Scientist: A tryptophan sits among the helices of this site, with leucines, a valine and charged side chains around it. The target is a Sigma-70 family RNA polymerase sigma factor from Xanthomonadaceae, and the binder is a 79-residue minibinder.

The target sequence is MDQAVTHLVDEPELLRKARWGNRKAFAELYARHADAVHALALRLTGDPAAAEDLTHDAFVKMLRFIGSVRSDRPVRPWLKKVVANAAIDRLRHEHRHLYVDTGDEGPDSELWAGPDADPSGQVDATALLQRLSPQARTLVWLHEVEGWSHTELAKRFGRTPSWSKSLLARALTRLRETLDAPSDTGPPEQEQERQQDPIEPRTHRTVR

The starting binder is MSKKLKKALKLPPGSPEYRKALRELYADIKKREEAGESLSDIVDSGDVFSNIGPLAILSVILIRRFGKSTPRQERLLKR

Co-folded model of the target and the binder:
């Protein structure tokens, strides 16, 4: 509980010092947050070079925009927001160059990566997320892990909350099907059970 | 997350050891959330930056959203 605010207590002073050019204060802020910020950037972009650039740009913005990070608020959520926004901007720019955006997606183009198939069919987390389009991948991670609302996501993508809900629901269903699918290379023994297990837990699946 | 758990999560998702490790991860996440941590904070901890951690986190997300991933995984989580 109280440990959650330990960084908040000394981070205002560290941030002030870093903004005045104190390299040790900047190094401390970087050491505290860079790994988490970079991991987010990599998950959203899928590109290590882009992830490094977005991470460094976020720290530069932290130093240059006094009004963007208040001294009484956590630095890491702000850095993550900067990285996420920059990743979304990158996606929107690439989308305009590669696809005609009609405001309403063509069939499944927003859901699937293109070219979509990872020929390996590997099931590690990077490969699994990369089966989704960059937009769908970003919605899944930002909503489910980072706690962004559909309203926030819609605003950043220039879409509606209904769009965000629909794409997220389809993305989660696709991921479930991929993880649960019997492998064509060797079905798991559990599926050859004669009785289909009851759906458990009984939930009102609200994923849309 | 123990060293044994991290090693088990690098195994293929179909193995019994991976499934036990996933059950333990799910229980650990629930315990930490009950203690007030957000999923974001849990993922940011050093135990989940490995390549295996993101797959396990996605599995937990899917179990939470759909109430099951497979009947076998559900039964393992209740043990």
């Amino acid at each position: 509980m109280d440990q959650a605010v330990t960084h908040l207590v000394d981070e205002p002073e560290l941030l002030r010092k870093a903004r005045w050019g104190n390299r040790k204060a900047f190094a401390e802020l970087y050491a505290r947050h860079a790994d988490a910020v970079h991991a987010l950037a990599l998950r959203l972009t899928g590109d290590p070079a882009a992830a490094e650039d977005l991470t460094h740009d976020a720290f530069v913005k932290m130093l240059r925009f006094i009004g963007s990070v208040r001294s009484d608020r956590p630095v890491r959520p702000w850095l993550k927001k900067v990285v996420a926004n920059a990743a979304i901007d990158r996606l929107r720019h690439e989308h305009r160059h590669l696809y005609v955006d009609t405001g309403d997606e063509g069939p499944d183009s927003e859901l699937w990566a293109g070219p979509d198939a990872d020929p390996s069919g590997q099931v590690d987390a990077t490969a699994l997320l990369q089966r989704l389009s960059p937009q769908a991948r970003t919605l899944v991670w930002l909503h489910e892990v980072e706690g962004w609302s559909h309203t926030e996501l819609a605003k950043r993508f220039g879409r509606t909350p209904s769009w965000s809900k629909s794409l997220l629901a389809r993305a989660l269903t696709r991921l479930r099907e991929t993880l649960d699918a019997p492998s064509d290379t060797g079905p798991p023994e559990q599926e050859q059970e004669r009785q289909q297990d009851p759906i458990e837990p009984r939930t009102h699946r609200t994923v849309r | 997350m123990s060293k044994k758990l991290k090693k088990a999560l690098k195994l293929p998702p179909g193995s019994p050891e991976y499934r036990k490790a996933l059950r333990e991860l799910y229980a650990d996440i629930k315990k930490r959330e009950e203690a007030g941590e957000s999923l974001s904070d849990i993922v940011d901890s050093g135990d989940v930056f490995s390549n295996i951690g993101p797959l396990a986190i996605l599995s937990v997300i899917l179990i939470r959203r759909f109430g099951k991933s497979t009947p076998r995984q559900e039964r393992l989580l209740k043990r």

How do they meet?

Colleague: The structures are models, and every verdict on whether binding rises, falls or holds comes from computation, not measurement. The binder's third helix lies against target Trp141 and Val145, with polar links to Arg76, Lys80 and Glu146. Its fourth helix covers Trp141, Leu172, Leu175 and Arg176. Each mutant is built on and compared with the reference, meaning the best design so far.

Scientist: What about Phe49→Tyr with Arg72→Ala? Neither binder residue has a stable contact with the target.

Colleague: The pair is predicted to be neutral. The binder shifts, and Tyr49 rests against target Ala39 and forms a hydrogen bond involving backbone with Arg43, while Ala72 stays free. These contacts bring no net gain, so the reference stands.

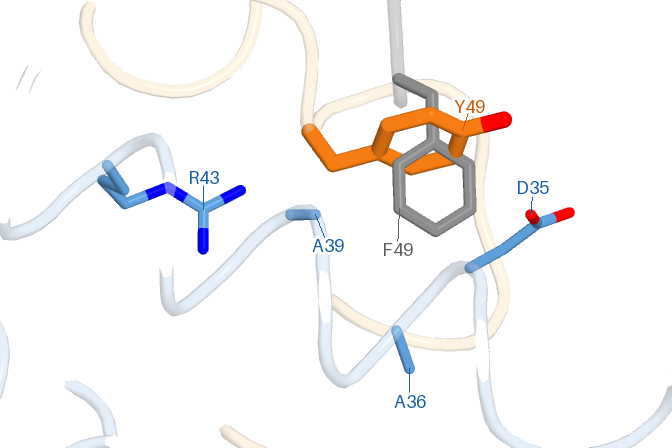
Phe49→Tyr near target Ala39 and Arg43, with the old side chain gray, the new one orange and target residues blue. Each close-up shows one of several predicted models, with close polar atoms joined by dashes; the description keeps to bonds found in a majority of the models.

Scientist: Binder Leu39, in the third helix, leans on target Val145. What does Leu39→Ser do?

Colleague: It is predicted to impair binding and is dropped. The mutant has no reliable modelled pose, so its contacts can't be read. Small, polar serine probably cannot replace leucine's hydrophobic cover over the valine.

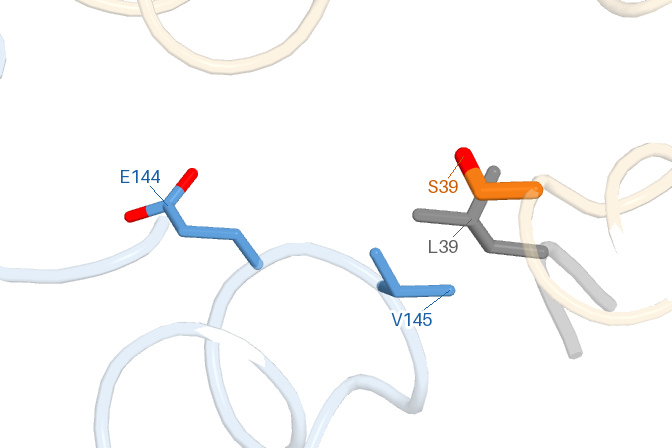
Leu39→Ser beside target Glu144 and Val145.

Scientist: Pro54, in the binder's fourth helix, makes no lasting contact. And Pro54→Leu?

Colleague: That is predicted to strengthen binding greatly, and it becomes the reference. Leu54 nestles among target Arg43, Ala125, Leu129 and Trp141. The pose moves, binder Asn51 gains a hydrogen bond to the Ala125 backbone, and binder Phe66 reaches Thr173. Leucine likely fills a largely hydrophobic hollow that proline left open, and its backbone NH may also suit the helix.

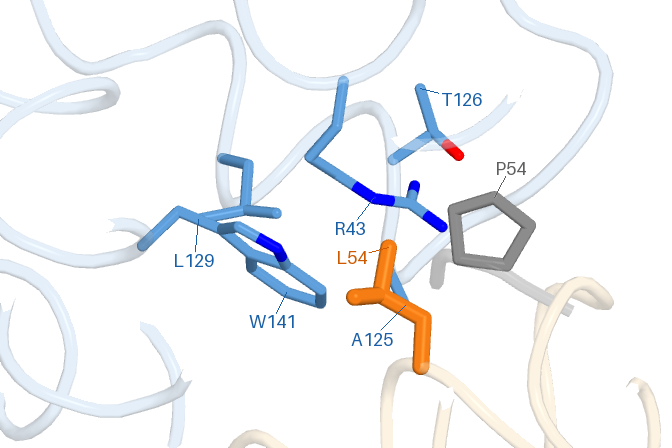
Pro54→Leu among target Arg43, Ala125, Thr126, Leu129 and Trp141.

Scientist: In this reference, binder Arg64 forms a salt bridge with target Glu144 and hydrogen-bonds to its backbone. How does Arg64→Leu fare?

Colleague: Binding is predicted to weaken, so Arg64 stays. Leucine loses hold of the target, and a new contact between binder Arg72 and target Pro182 doesn't compensate. The likely cost is that leucine offers Glu144 neither a positive charge nor a side-chain hydrogen bond.

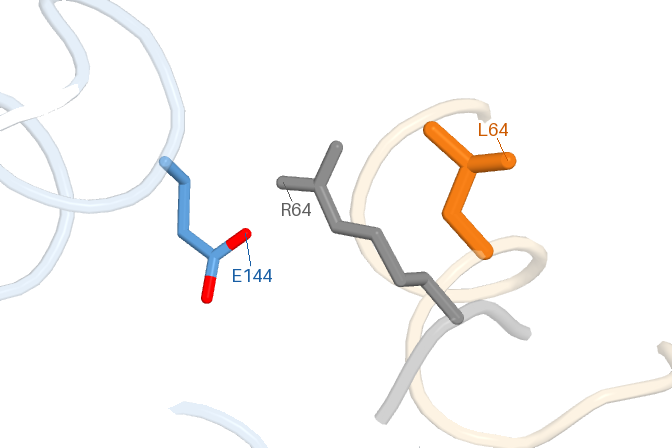
Arg64→Leu beside target Glu144.

Scientist: Does Glu34→Lys matter? Glu34 is in the binder's second helix, off the interface.

Colleague: The charge reversal is predicted to be neutral and isn't kept. The pose shifts, but lysine also stays clear of the target, which probably explains the indifference.

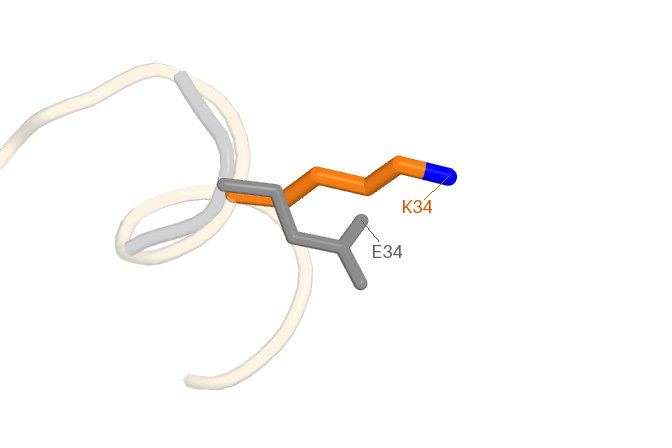
Glu34→Lys, with no target residue near enough to draw.

Scientist: Lys68, in a binder loop, only grazes target Arg176. What happens with Lys68→His?

Colleague: Predicted binding stays about level, and the reference is unchanged. Histidine brushes Arg176 just as lightly, while binder Leu55 picks up target Val123. So marginal a contact at position 68 probably contributes little.

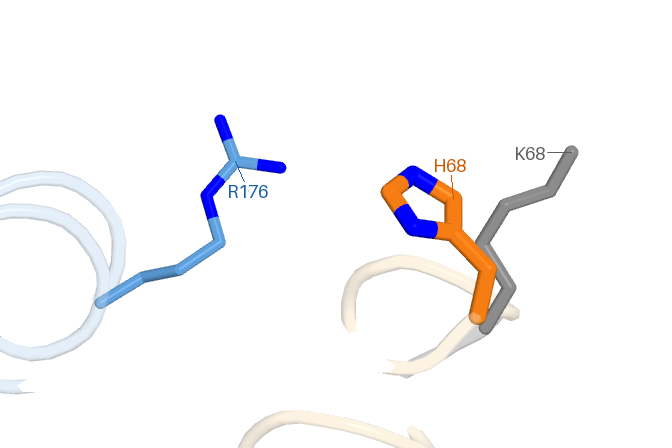
Lys68→His near target Arg176, with the old binder laid onto the new pose.

Scientist: Binder Asp44 touches target Ala36 and forms salt bridges with Arg76 and Lys80, though it is near the like-charged Glu146. Binder Leu76 has no regular partner. What of Asp44→Asn with Leu76→Gln?

Colleague: Together they are predicted to be deleterious and are discarded. In a shifted pose, Asn44 still hydrogen-bonds with target Arg76 and Lys80, but the salt bridges are gone. Gln76 skims target Asp184. Losing the charge pairing plausibly outweighs any relief from Glu146, though the Gln76 substitution may share the blame.

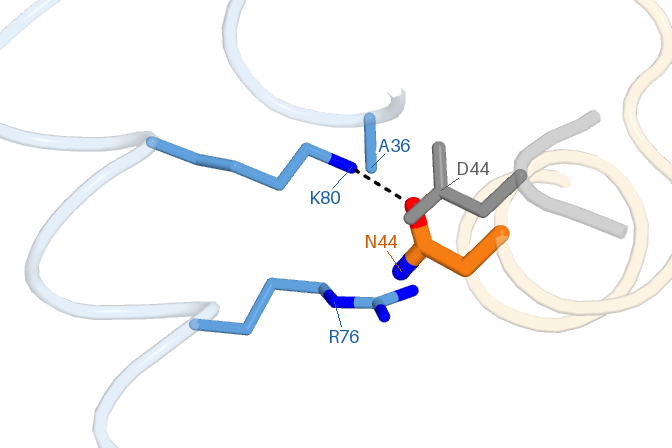
Asp44→Asn beside target Ala36, Arg76 and Lys80.

Scientist: Binder Ser40 hydrogen-bonds to target Lys80 and Glu146, and backbone to backbone with Val145. Binder Asn51 lies against Asp124 and bonds to the Ala125 backbone. What comes of Ser40→Arg with Asn51→Phe?

Colleague: They are predicted to impair binding severely, and neither is retained. Arg40 merely rests against Glu146 and Phe51 against Thr126, with the hydrogen bonds lost at both positions. Arginine may be too bulky and too positive beside Lys80, and a phenyl ring cannot replace asparagine's amide. We can't tell which costs more.

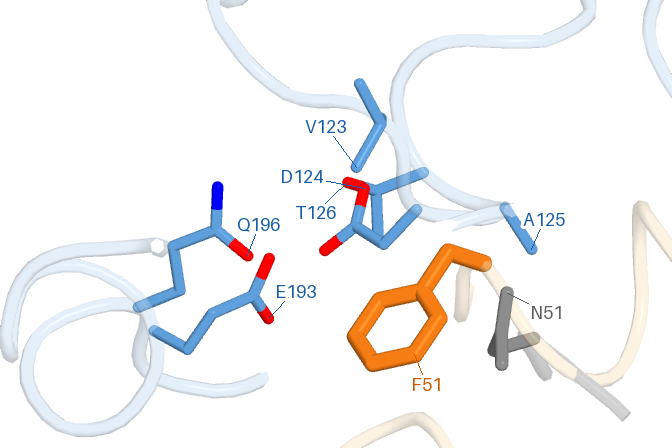
Asn51→Phe near target Val123, Asp124, Ala125 and Thr126.

Scientist: And Pro13→Lys, in an early binder loop that doesn't engage the target?

Colleague: No real change in binding is predicted, so proline remains. Lysine finds no consistent partner either, which fits a position outside the interface.

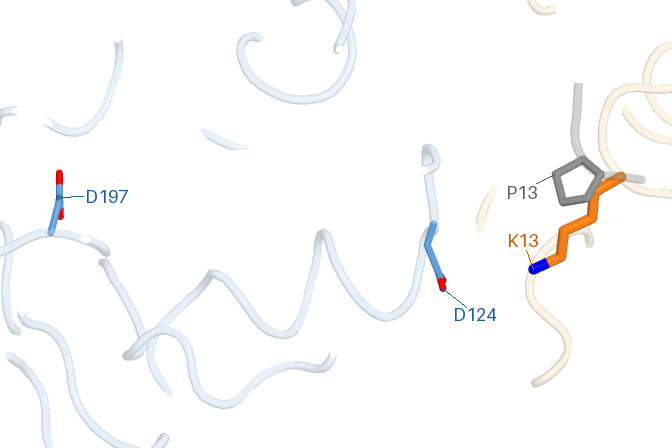
Pro13→Lys with target Asp124 and Asp197.

Scientist: Back at binder Lys68, with its glancing touch on target Arg176, what does Lys68→Asn do?

Colleague: It is predicted to be neutral and is left behind. Asparagine does hydrogen-bond to Arg176, but a bond from a loop at the rim may be worth little more than the bonds to water it replaces.

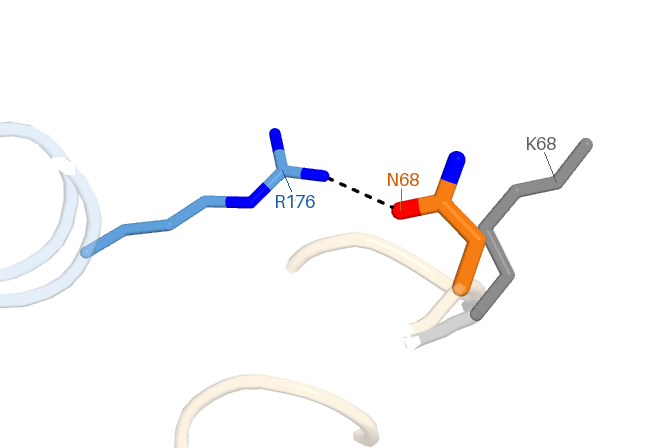
Lys68→Asn beside target Arg176.

Scientist: Gln73, in the binder's fifth helix, rests against target Leu179. How about Gln73→Trp?

Colleague: The prediction is for essentially unchanged binding, so the reference holds. Tryptophan meets the same leucine and gains no other partner, suggesting that its extra bulk goes unused.

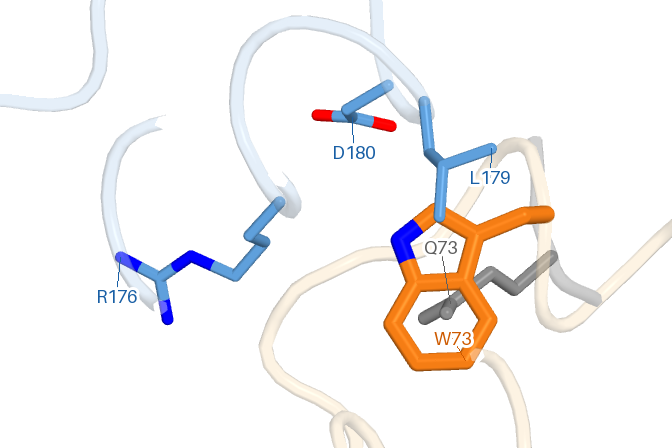
Gln73→Trp near target Arg176, Leu179 and Asp180, with the old binder laid onto the new pose.

Scientist: Binder Arg72 hydrogen-bonds to the backbone of target Leu179 and Ala181, and touches Asp180, with a backbone hydrogen bond there too. Gln73 still meets Leu179. What about Arg72→Tyr with Gln73→Met?

Colleague: This mutant is predicted to improve binding and becomes the reference. Tyr72 lies against Leu179 and Asp180 and keeps the bond with Asp180, while Met73 has no persistent contact. As the pose adjusts, binder Pro71 meets Asp180 and binder Arg75 bonds to the Leu179 backbone. The ring may seat this helix better, but neither substitution appears alone, so the credit belongs to the pair.

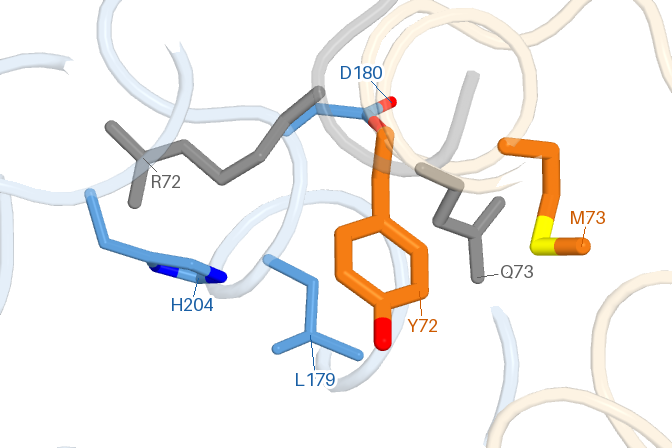
Arg72→Tyr and Gln73→Met near target Leu179 and Asp180, with the old binder laid onto the new pose.

Scientist: Binder Lys68 is now out of touch with the target. What does Lys68→His do on this background?

Colleague: Again it is predicted to be neutral, and it isn't adopted. The pose shifts, but histidine stays off the target too. This position seems tolerant.

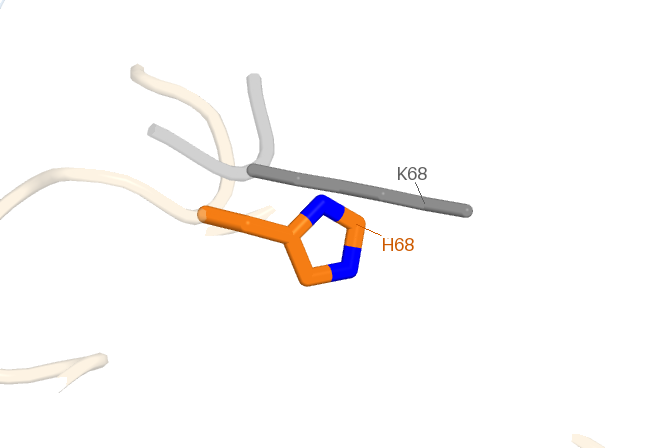
Lys68→His, with no target residue within drawing range.

Scientist: Binder Lys30, in the second helix, has no target partner, while Tyr72 contacts Leu179 and Asp180. What follows from Lys30→Glu with Tyr72→Arg?

Colleague: The combination is predicted to weaken binding and is set aside. Glu30 stays free, and Arg72 touches Leu179 but not Asp180. The pose moves, breaking the links from binder Asn51 to target Ala125 and from binder Leu55 and Arg75 to Leu179. That fits a useful role for tyrosine, although an indirect effect of Glu30 can't be excluded.

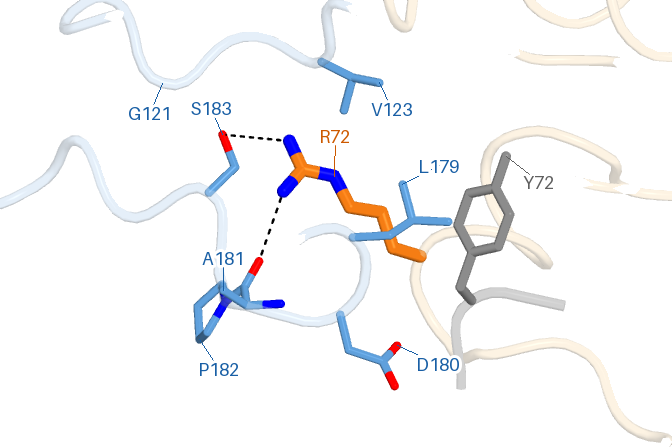
Tyr72→Arg near target Val123, Leu179, Asp180 and Ala181.

Scientist: Binder Pro13 still has no regular contact. How does Pro13→Lys fare in this reference?

Colleague: It is predicted to leave binding much the same and isn't carried forward. This time lysine forms a salt bridge with target Asp124. The contacts don't explain why that brings no gain.

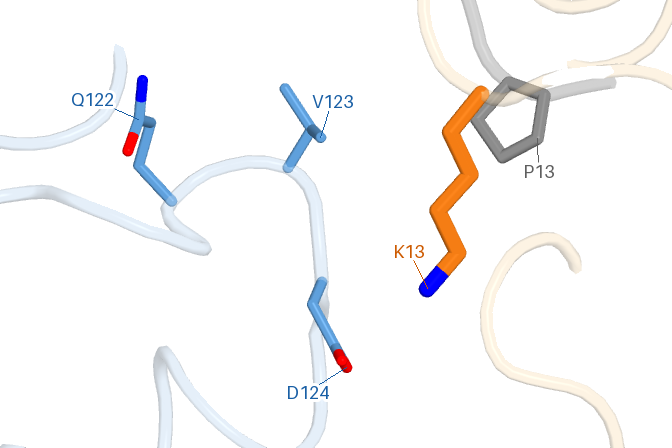
Pro13→Lys near target Gln122, Val123 and Asp124.

Scientist: Which design is best overall?

Colleague: The one carrying Pro54→Leu, Arg72→Tyr and Gln73→Met. It has a confidently modelled interface and is predicted to bind far better than the start.

Its sequence is MSKKLKKALKLPPGSPEYRKALRELYADIKKREEAGESLSDIVDSGDVFSNIGLLAILSVILIRRFGKSTPYMERLLKR

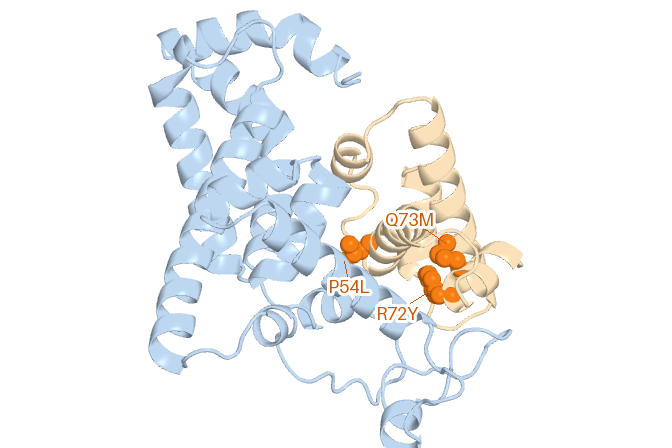
The whole final complex, with the target pale blue, the binder pale orange and side chains that differ from the start as orange spheres.

Scientist: So what does this target want from a binder?

Colleague: Above all, the predictions favor leucine at binder position 54, in the hollow by target Leu129 and Trp141. They favor a hydrophobic side chain at 39 against Val145 and arginine at 64 for Glu144. Binder Val43 on Trp141 and Val145, and Leu62 and Phe66 around Leu172, complete the hydrophobic face, though they were never varied.

With less certainty, because the substitutions came in pairs, they favor small polar Ser40 by target Lys80 and Glu146, acidic Asp44 facing Arg76 and Lys80, Asn51 for the Ala125 backbone, and aromatic Tyr72, accompanied by Met73, against Leu179 and Asp180.

They argue against a small polar residue at 39, removing the charge at 64 and probably 44, and putting bulky residues at 40 and 51 together. The substitutions at binder positions 13, 34 and 68 offer little predicted gain, even when they add a hydrogen bond or salt bridge.